A surface that mixes exposed hydrophobic side chains with acids and bases poses a double problem: a binder must cover the nonpolar parts while accommodating the charges around them. The target here, a bacterial ABM domain-containing protein, presents such a surface across its helices and neighbouring strands.

Target sequence: MIKIVAKNMLKEGHKEKFIKLAEELIEKSRQEAGCISYGLFEDINDDSILTFIEEWEDKKAIEKHNNTEHFKRIIPLLAELRVDKESNLYKEI

Starting sequence of the 86-residue helical minibinder: SDRERAQQTRREMEGDLAEVIKLYNQGRYEEAQKILAMMDLSINKVLVLPMDDAEGRQAHKNFLARFKEVAKAVRIAAERAEAARN

All structures and binding outcomes described here are predicted, and none is measured. Each variant is built on, and compared with, the best design so far, called the working design. At the start, binder helix 2 lies mainly against the target's helices, helix 3 reaches its strand residues, and helix 1 approaches target E63.

I'd call K45R+L47Q a predicted winner for binding the target. Both positions lie in binder helix 2. L47 rests against target L89, and Q47 keeps that contact while adding a hydrogen bond to the backbone of target S87. Position 45 only grazes target N66, as either lysine or arginine. The new bond to the strand is the likelier source of the gain, although this variant does not separate the mutations. Both enter the working design.

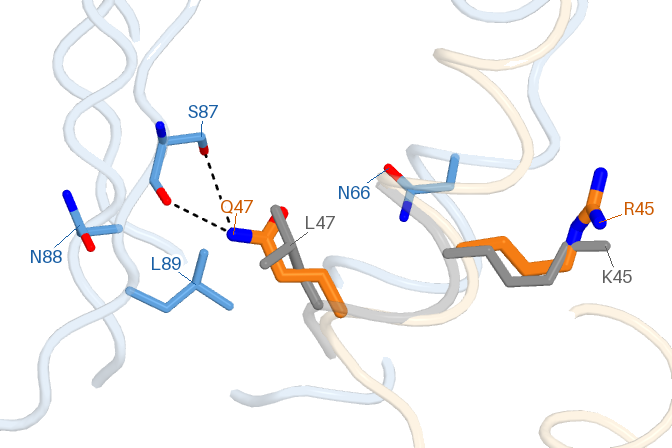
K45R+L47Q beside target N66, S87, N88 and L89, with old side chains in gray, new ones in orange and target residues in blue. Only one of the repeated predictions is pictured each time, with dashes for its possible hydrogen bonds; a bond that most other predictions lack is treated as absent in the text.

When K34N+V48D is introduced into the working design, predicted binding declines sharply. Beforehand, on helix 2, K34 forms a salt bridge with target E80, and V48 sits against target I62 and E63. The variant has no reliable pose from which to read new contacts. Losing the ion pair, placing an acid against a partly nonpolar, partly acidic patch, or both could be responsible.

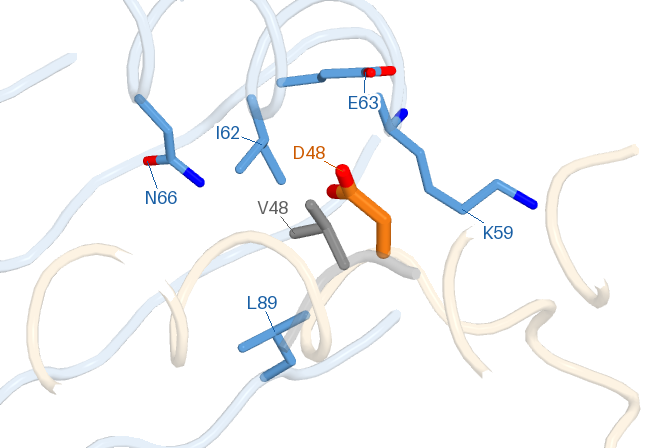
The V48D mutation of K34N+V48D, with target K59, I62, E63, N66 and L89.

The R5A+N25D variant is predicted to bind about as strongly as the working design, and is not retained. In helix 1, alanine removes the salt bridge from R5 to target E63, while position 25 has no lasting target contact before or after. The bridge appears dispensable, perhaps because water competes well for charges at the rim of an interface.

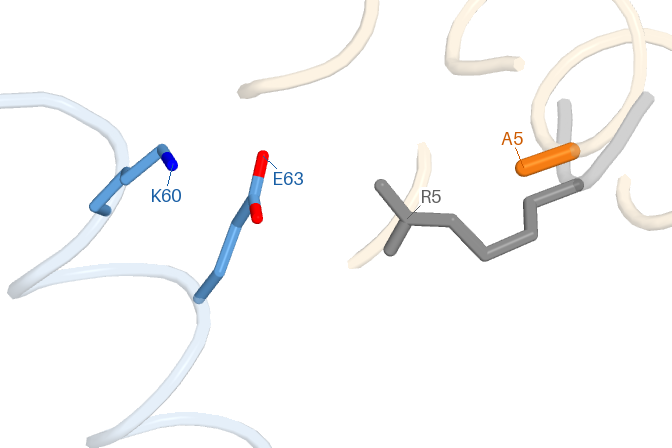
The R5A mutation, with target K60 and E63.

K68H is a heavy loser for predicted binding. From helix 3, K68 pairs with target D84 and donates a hydrogen bond to the backbone of target K85. With histidine, the binder cannot be placed with confidence. Histidine is shorter and mostly uncharged near neutral pH, so it probably lacks both the reach and the charge that this strand calls for.

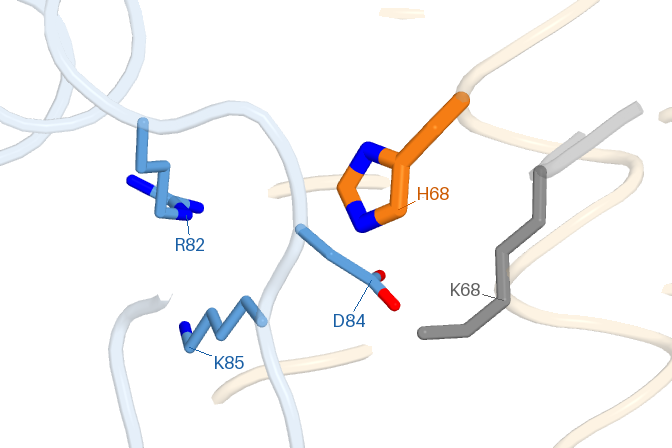
K68H, with target R82, D84 and K85.

When V48D alone is introduced, modelled binding falls steeply. The valine's packing against target I62 and E63 again gives way to an uncertain pose, so this mutation is damaging even with binder K34 intact. A carboxylate here would presumably have to shed water beside the isoleucine while being repelled by the glutamate. The effect of K34N by itself remains unknown.

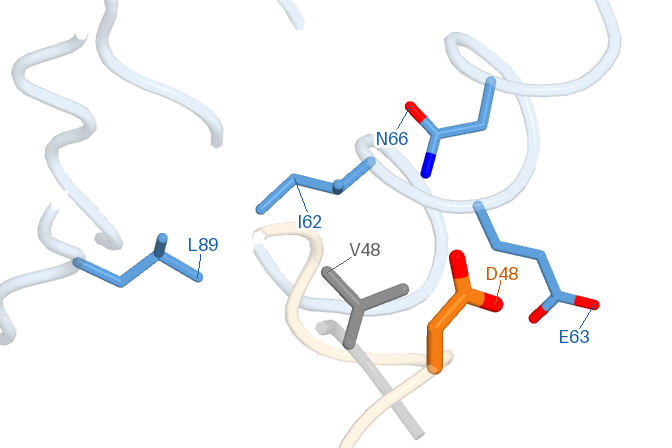
V48D, with target I62, E63, N66 and L89.

The N62D variant is expected to bind about as well as the working design, which stays unchanged. This helix 3 position makes no steady contact with the target as either amide or acid, consistent with the added charge having little effect.

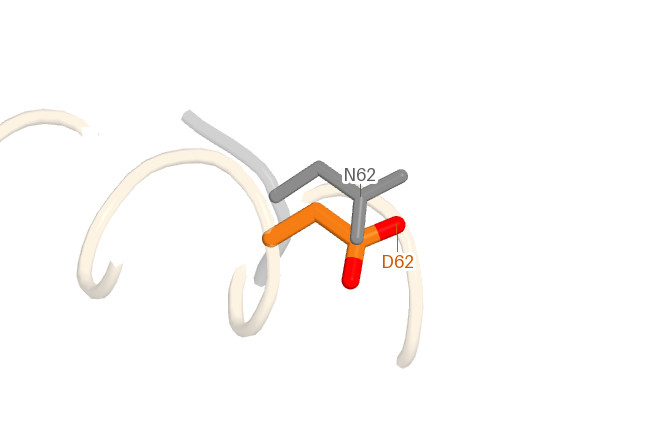
N62D, with no target residue near enough to draw.

I'd call D40Q a predicted loser by a wide margin. D40, on helix 2, lies against target I75 and forms salt bridges with target R82 and K85, whereas the variant finds no convincing pose. Glutamine can still hydrogen bond, but it is neutral and longer, which suggests that this basic spot needs a negative charge, a compact side chain, or both.

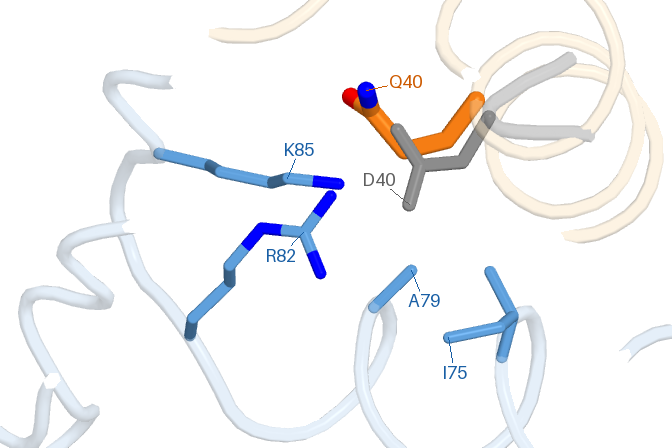
D40Q laid onto the earlier design's pose, with target I75, A79, R82 and K85.

With D2E+Q47L in the working design, computed binding declines. Position 2, in helix 1, remains an acid close to the like charge of target E63. Restoring leucine at 47 preserves packing against target L89 but gives up the hydrogen bond to the target S87 backbone. That loss is the more plausible cause and agrees with the gain from K45R+L47Q, though D2E may contribute.

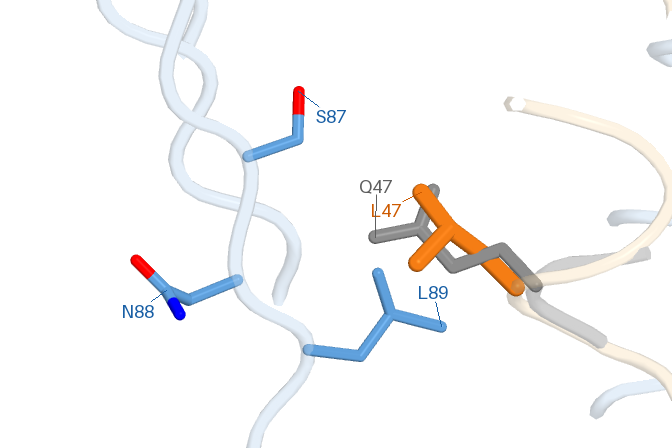
The Q47L mutation, with target S87, N88 and L89.

The L41W variant is predicted to bind far less strongly. L41 projects from helix 2 into a patch formed by target F71, K72, I75 and P76, and no dependable complex emerges with tryptophan. The leucine probably fills the available space already, so a bulky, rigid indole would push the surfaces apart despite being hydrophobic.

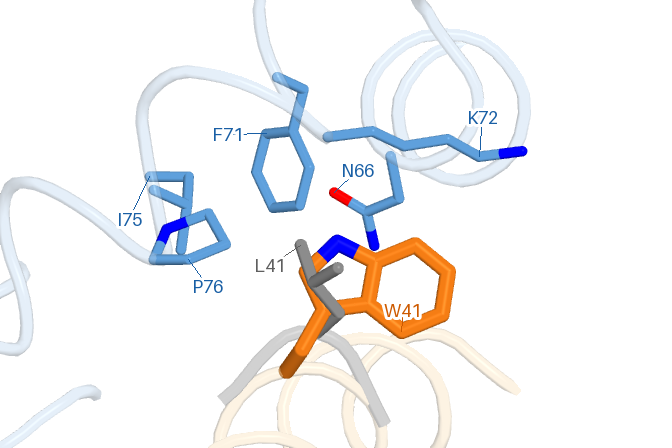
L41W, with target N66, F71, K72, I75 and P76.

Q47N is a loser for modelled binding. Q47 bonds to the backbone of target S87 and leans on target L89, but asparagine only brushes these residues. Since the amide is kept and the chain is a methylene shorter, reach appears to matter. Of leucine, asparagine and glutamine, only glutamine supplies both the packing and the hydrogen bond.

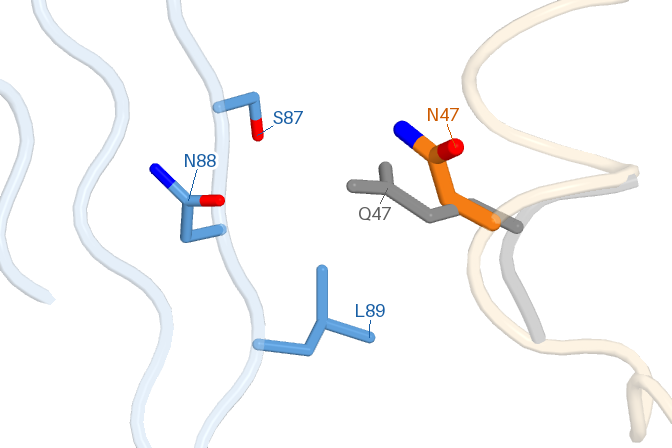
Q47N, with target S87, N88 and L89.

When N44V is introduced, predicted binding drops greatly. N44, in helix 2, makes a backbone hydrogen bond with target N66 and packs against target F71, while the variant's placement is unresolved. Valine lacks the polar amide and branches at the β-carbon, which may crowd the interface or sit poorly in the helix.

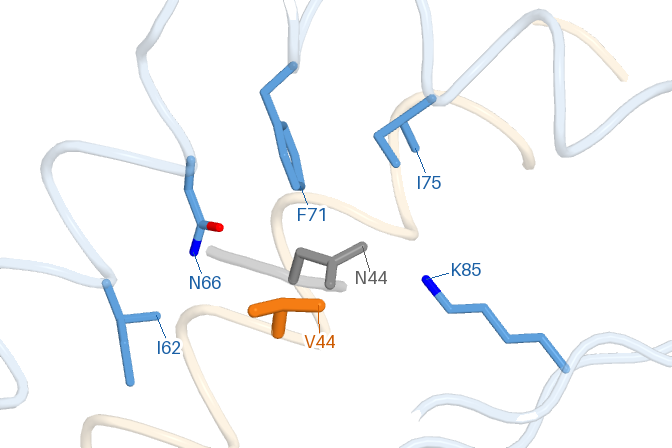
N44V, with target I62, N66, F71, I75 and K85.

The N44I variant is also expected to bind much less strongly. The arrangement that holds N44 against target N66 and F71 is again no longer confidently predicted. A larger nonpolar group thus offers no rescue, even beside an aromatic ring. Valine and isoleucine are both nonpolar and β-branched, so these variants cannot tell which property is at fault.

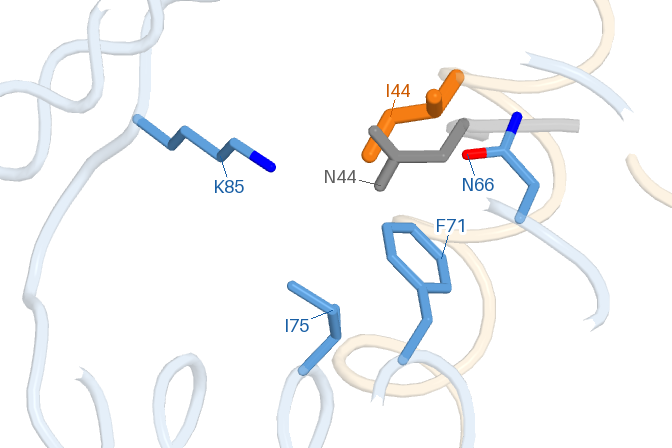
N44I, with target N66, F71, I75 and K85.

I'd call P50T a large predicted win for binding. Position 50, at the end of helix 2, has no persistent target contact as either residue, and the changes appear elsewhere. Binder D2 gains a salt bridge with target K59, and V48 shifts its packing from target E63 to K59. Binder N44 trades its backbone hydrogen bond with target N66 for a hydrogen bond to target K85. Proline restricts the backbone and lacks an amide hydrogen, so replacing it may let the helix end and following loop settle better against the target. P50T joins K45R+L47Q in the working design.

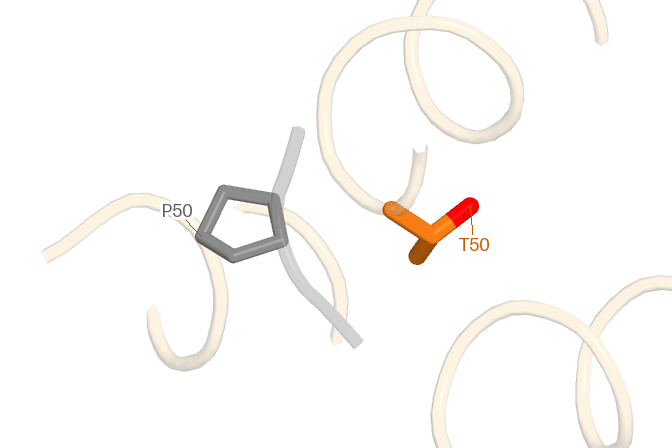
P50T, with no target residue near enough to draw.

When L41Q+L49F is introduced into this working design, computed binding declines steeply. Q41 still touches target F71, K72 and P76 and adds a hydrogen bond to the K72 backbone, but loses the leucine's contact with target I75. The bridge from binder K34 to target E80 also disappears. Position 49, also in helix 2, only skims target K59 and E63 either way. A polar amide in the hydrophobic patch is the likelier cause, although L49F is not ruled out.

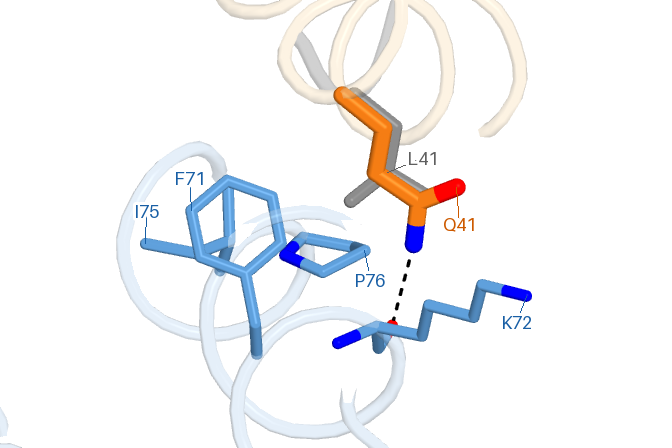
The L41Q mutation, with target F71, K72, I75 and P76.

The M38A+R45K variant is predicted to bind about as strongly, and is not carried forward. On helix 2, alanine gives up most of the packing of M38 against target P76, while position 45 stays at the fringe of target N66. Unless the effects cancel, neither side chain matters much, which further points to L47Q as the useful part of K45R+L47Q.

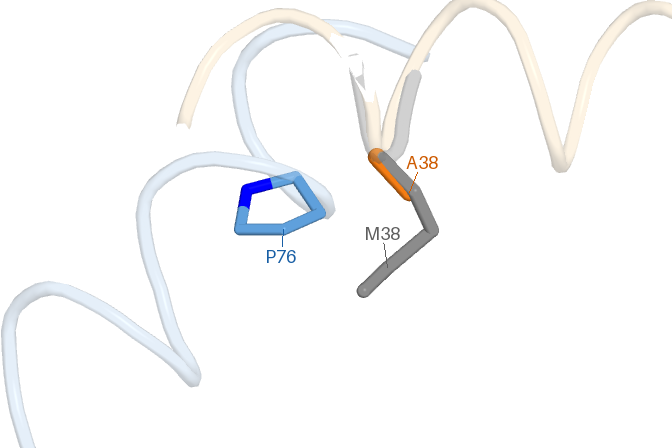
The M38A mutation, with target P76.

I'd call R5N neutral for predicted binding, and the working design keeps its arginine. Asparagine loses the salt bridge to target E63 and makes no stable contact in its place. This single mutation supports what R5A+N25D suggests, that an ion pair can be present in a model yet contribute little.

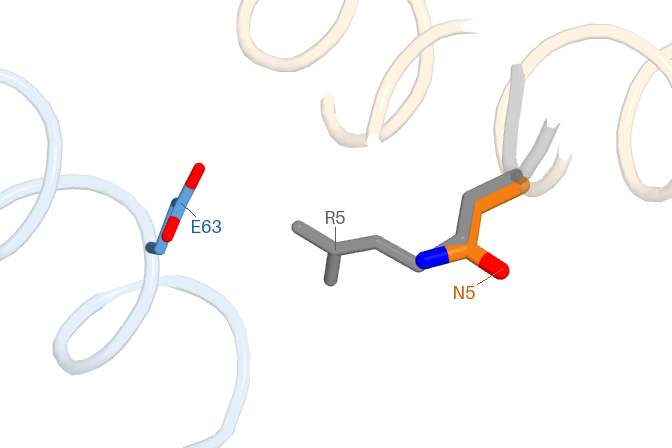
R5N, with target E63.

When D2Q is introduced, modelled binding holds steady. D2 bridges to target K59 but lies near the acidic target E63, whereas glutamine hydrogen bonds to both. Elsewhere, binder D52 loses its salt bridge with target K91. Relief of repulsion and the new hydrogen bonds may roughly offset the lost ion pairs. The mutation is not adopted.

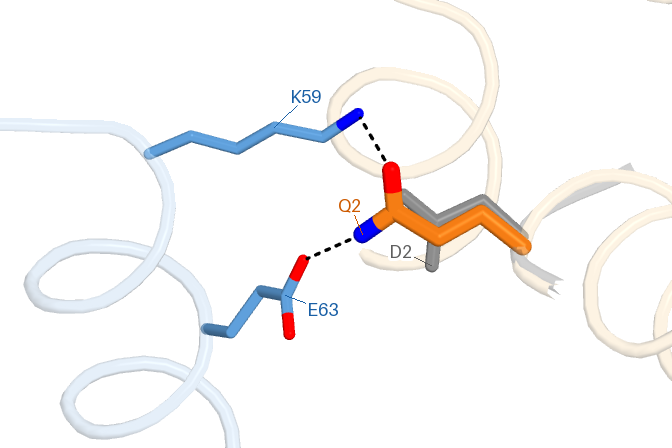
D2Q, with target K59 and E63.

The V48D+M51N variant is expected to bind far more weakly. In the working design, V48 rests on target K59 and I62, and M51, in the loop after helix 2, covers target I2, K59 and L89. With both made polar, no trustworthy pose remains. The nearby target K59 does not appear to rescue the aspartate, and since V48D alone is already very damaging in the earlier working design, the cost of M51N cannot be assigned.

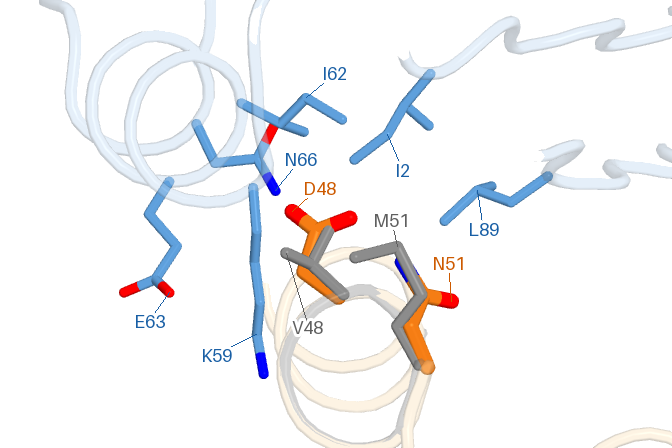
V48D+M51N laid onto the earlier design's pose, with target I2, K59, I62, E63, N66 and L89.

The best design overall carries K45R+L47Q+P50T. It is predicted to bind far better than the starting design, and its interface is modelled with confidence.

Final sequence: SDRERAQQTRREMEGDLAEVIKLYNQGRYEEAQKILAMMDLSINRVQVLTMDDAEGRQAHKNFLARFKEVAKAVRIAAERAEAARN

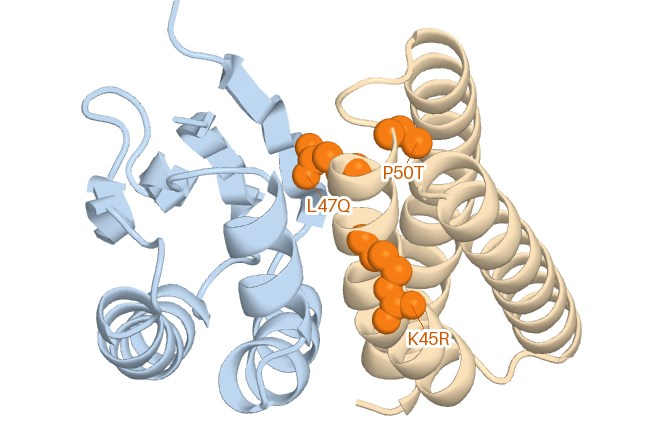
The final complex, with the target in pale blue, the binder in pale orange and the K45R+L47Q+P50T side chains as orange spheres.

For this target, the predictions favor an interface carried by binder positions 40, 41, 44, 47 and 48 on helix 2 and position 68 on helix 3. The target's helices suit modest aliphatic side chains, with leucine at 41 against target F71, I75 and P76, and valine at 48 against target I62. The more polar parts suit closely matched partners: aspartate at 40 for target R82 and K85, asparagine at 44 between target F71 and K85, glutamine at 47 to reach target S87 while covering L89, and lysine at 68 for target D84 and the adjoining backbone. Threonine is strongly preferred to proline at 50, apparently through an indirect effect.

Binder positions 2, 5, 25, 38, 45 and 62 each tolerate at least one substitution, while the contacts of binder K34, M51, D52 and R75 are not tested in isolation. The predictions disfavor an acid at 48, a bulky or probably a polar residue at 41, β-branched hydrophobic residues at 44, a shorter amide or probably leucine at 47, and exchanging the charges at 40 and 68 for glutamine and histidine, respectively.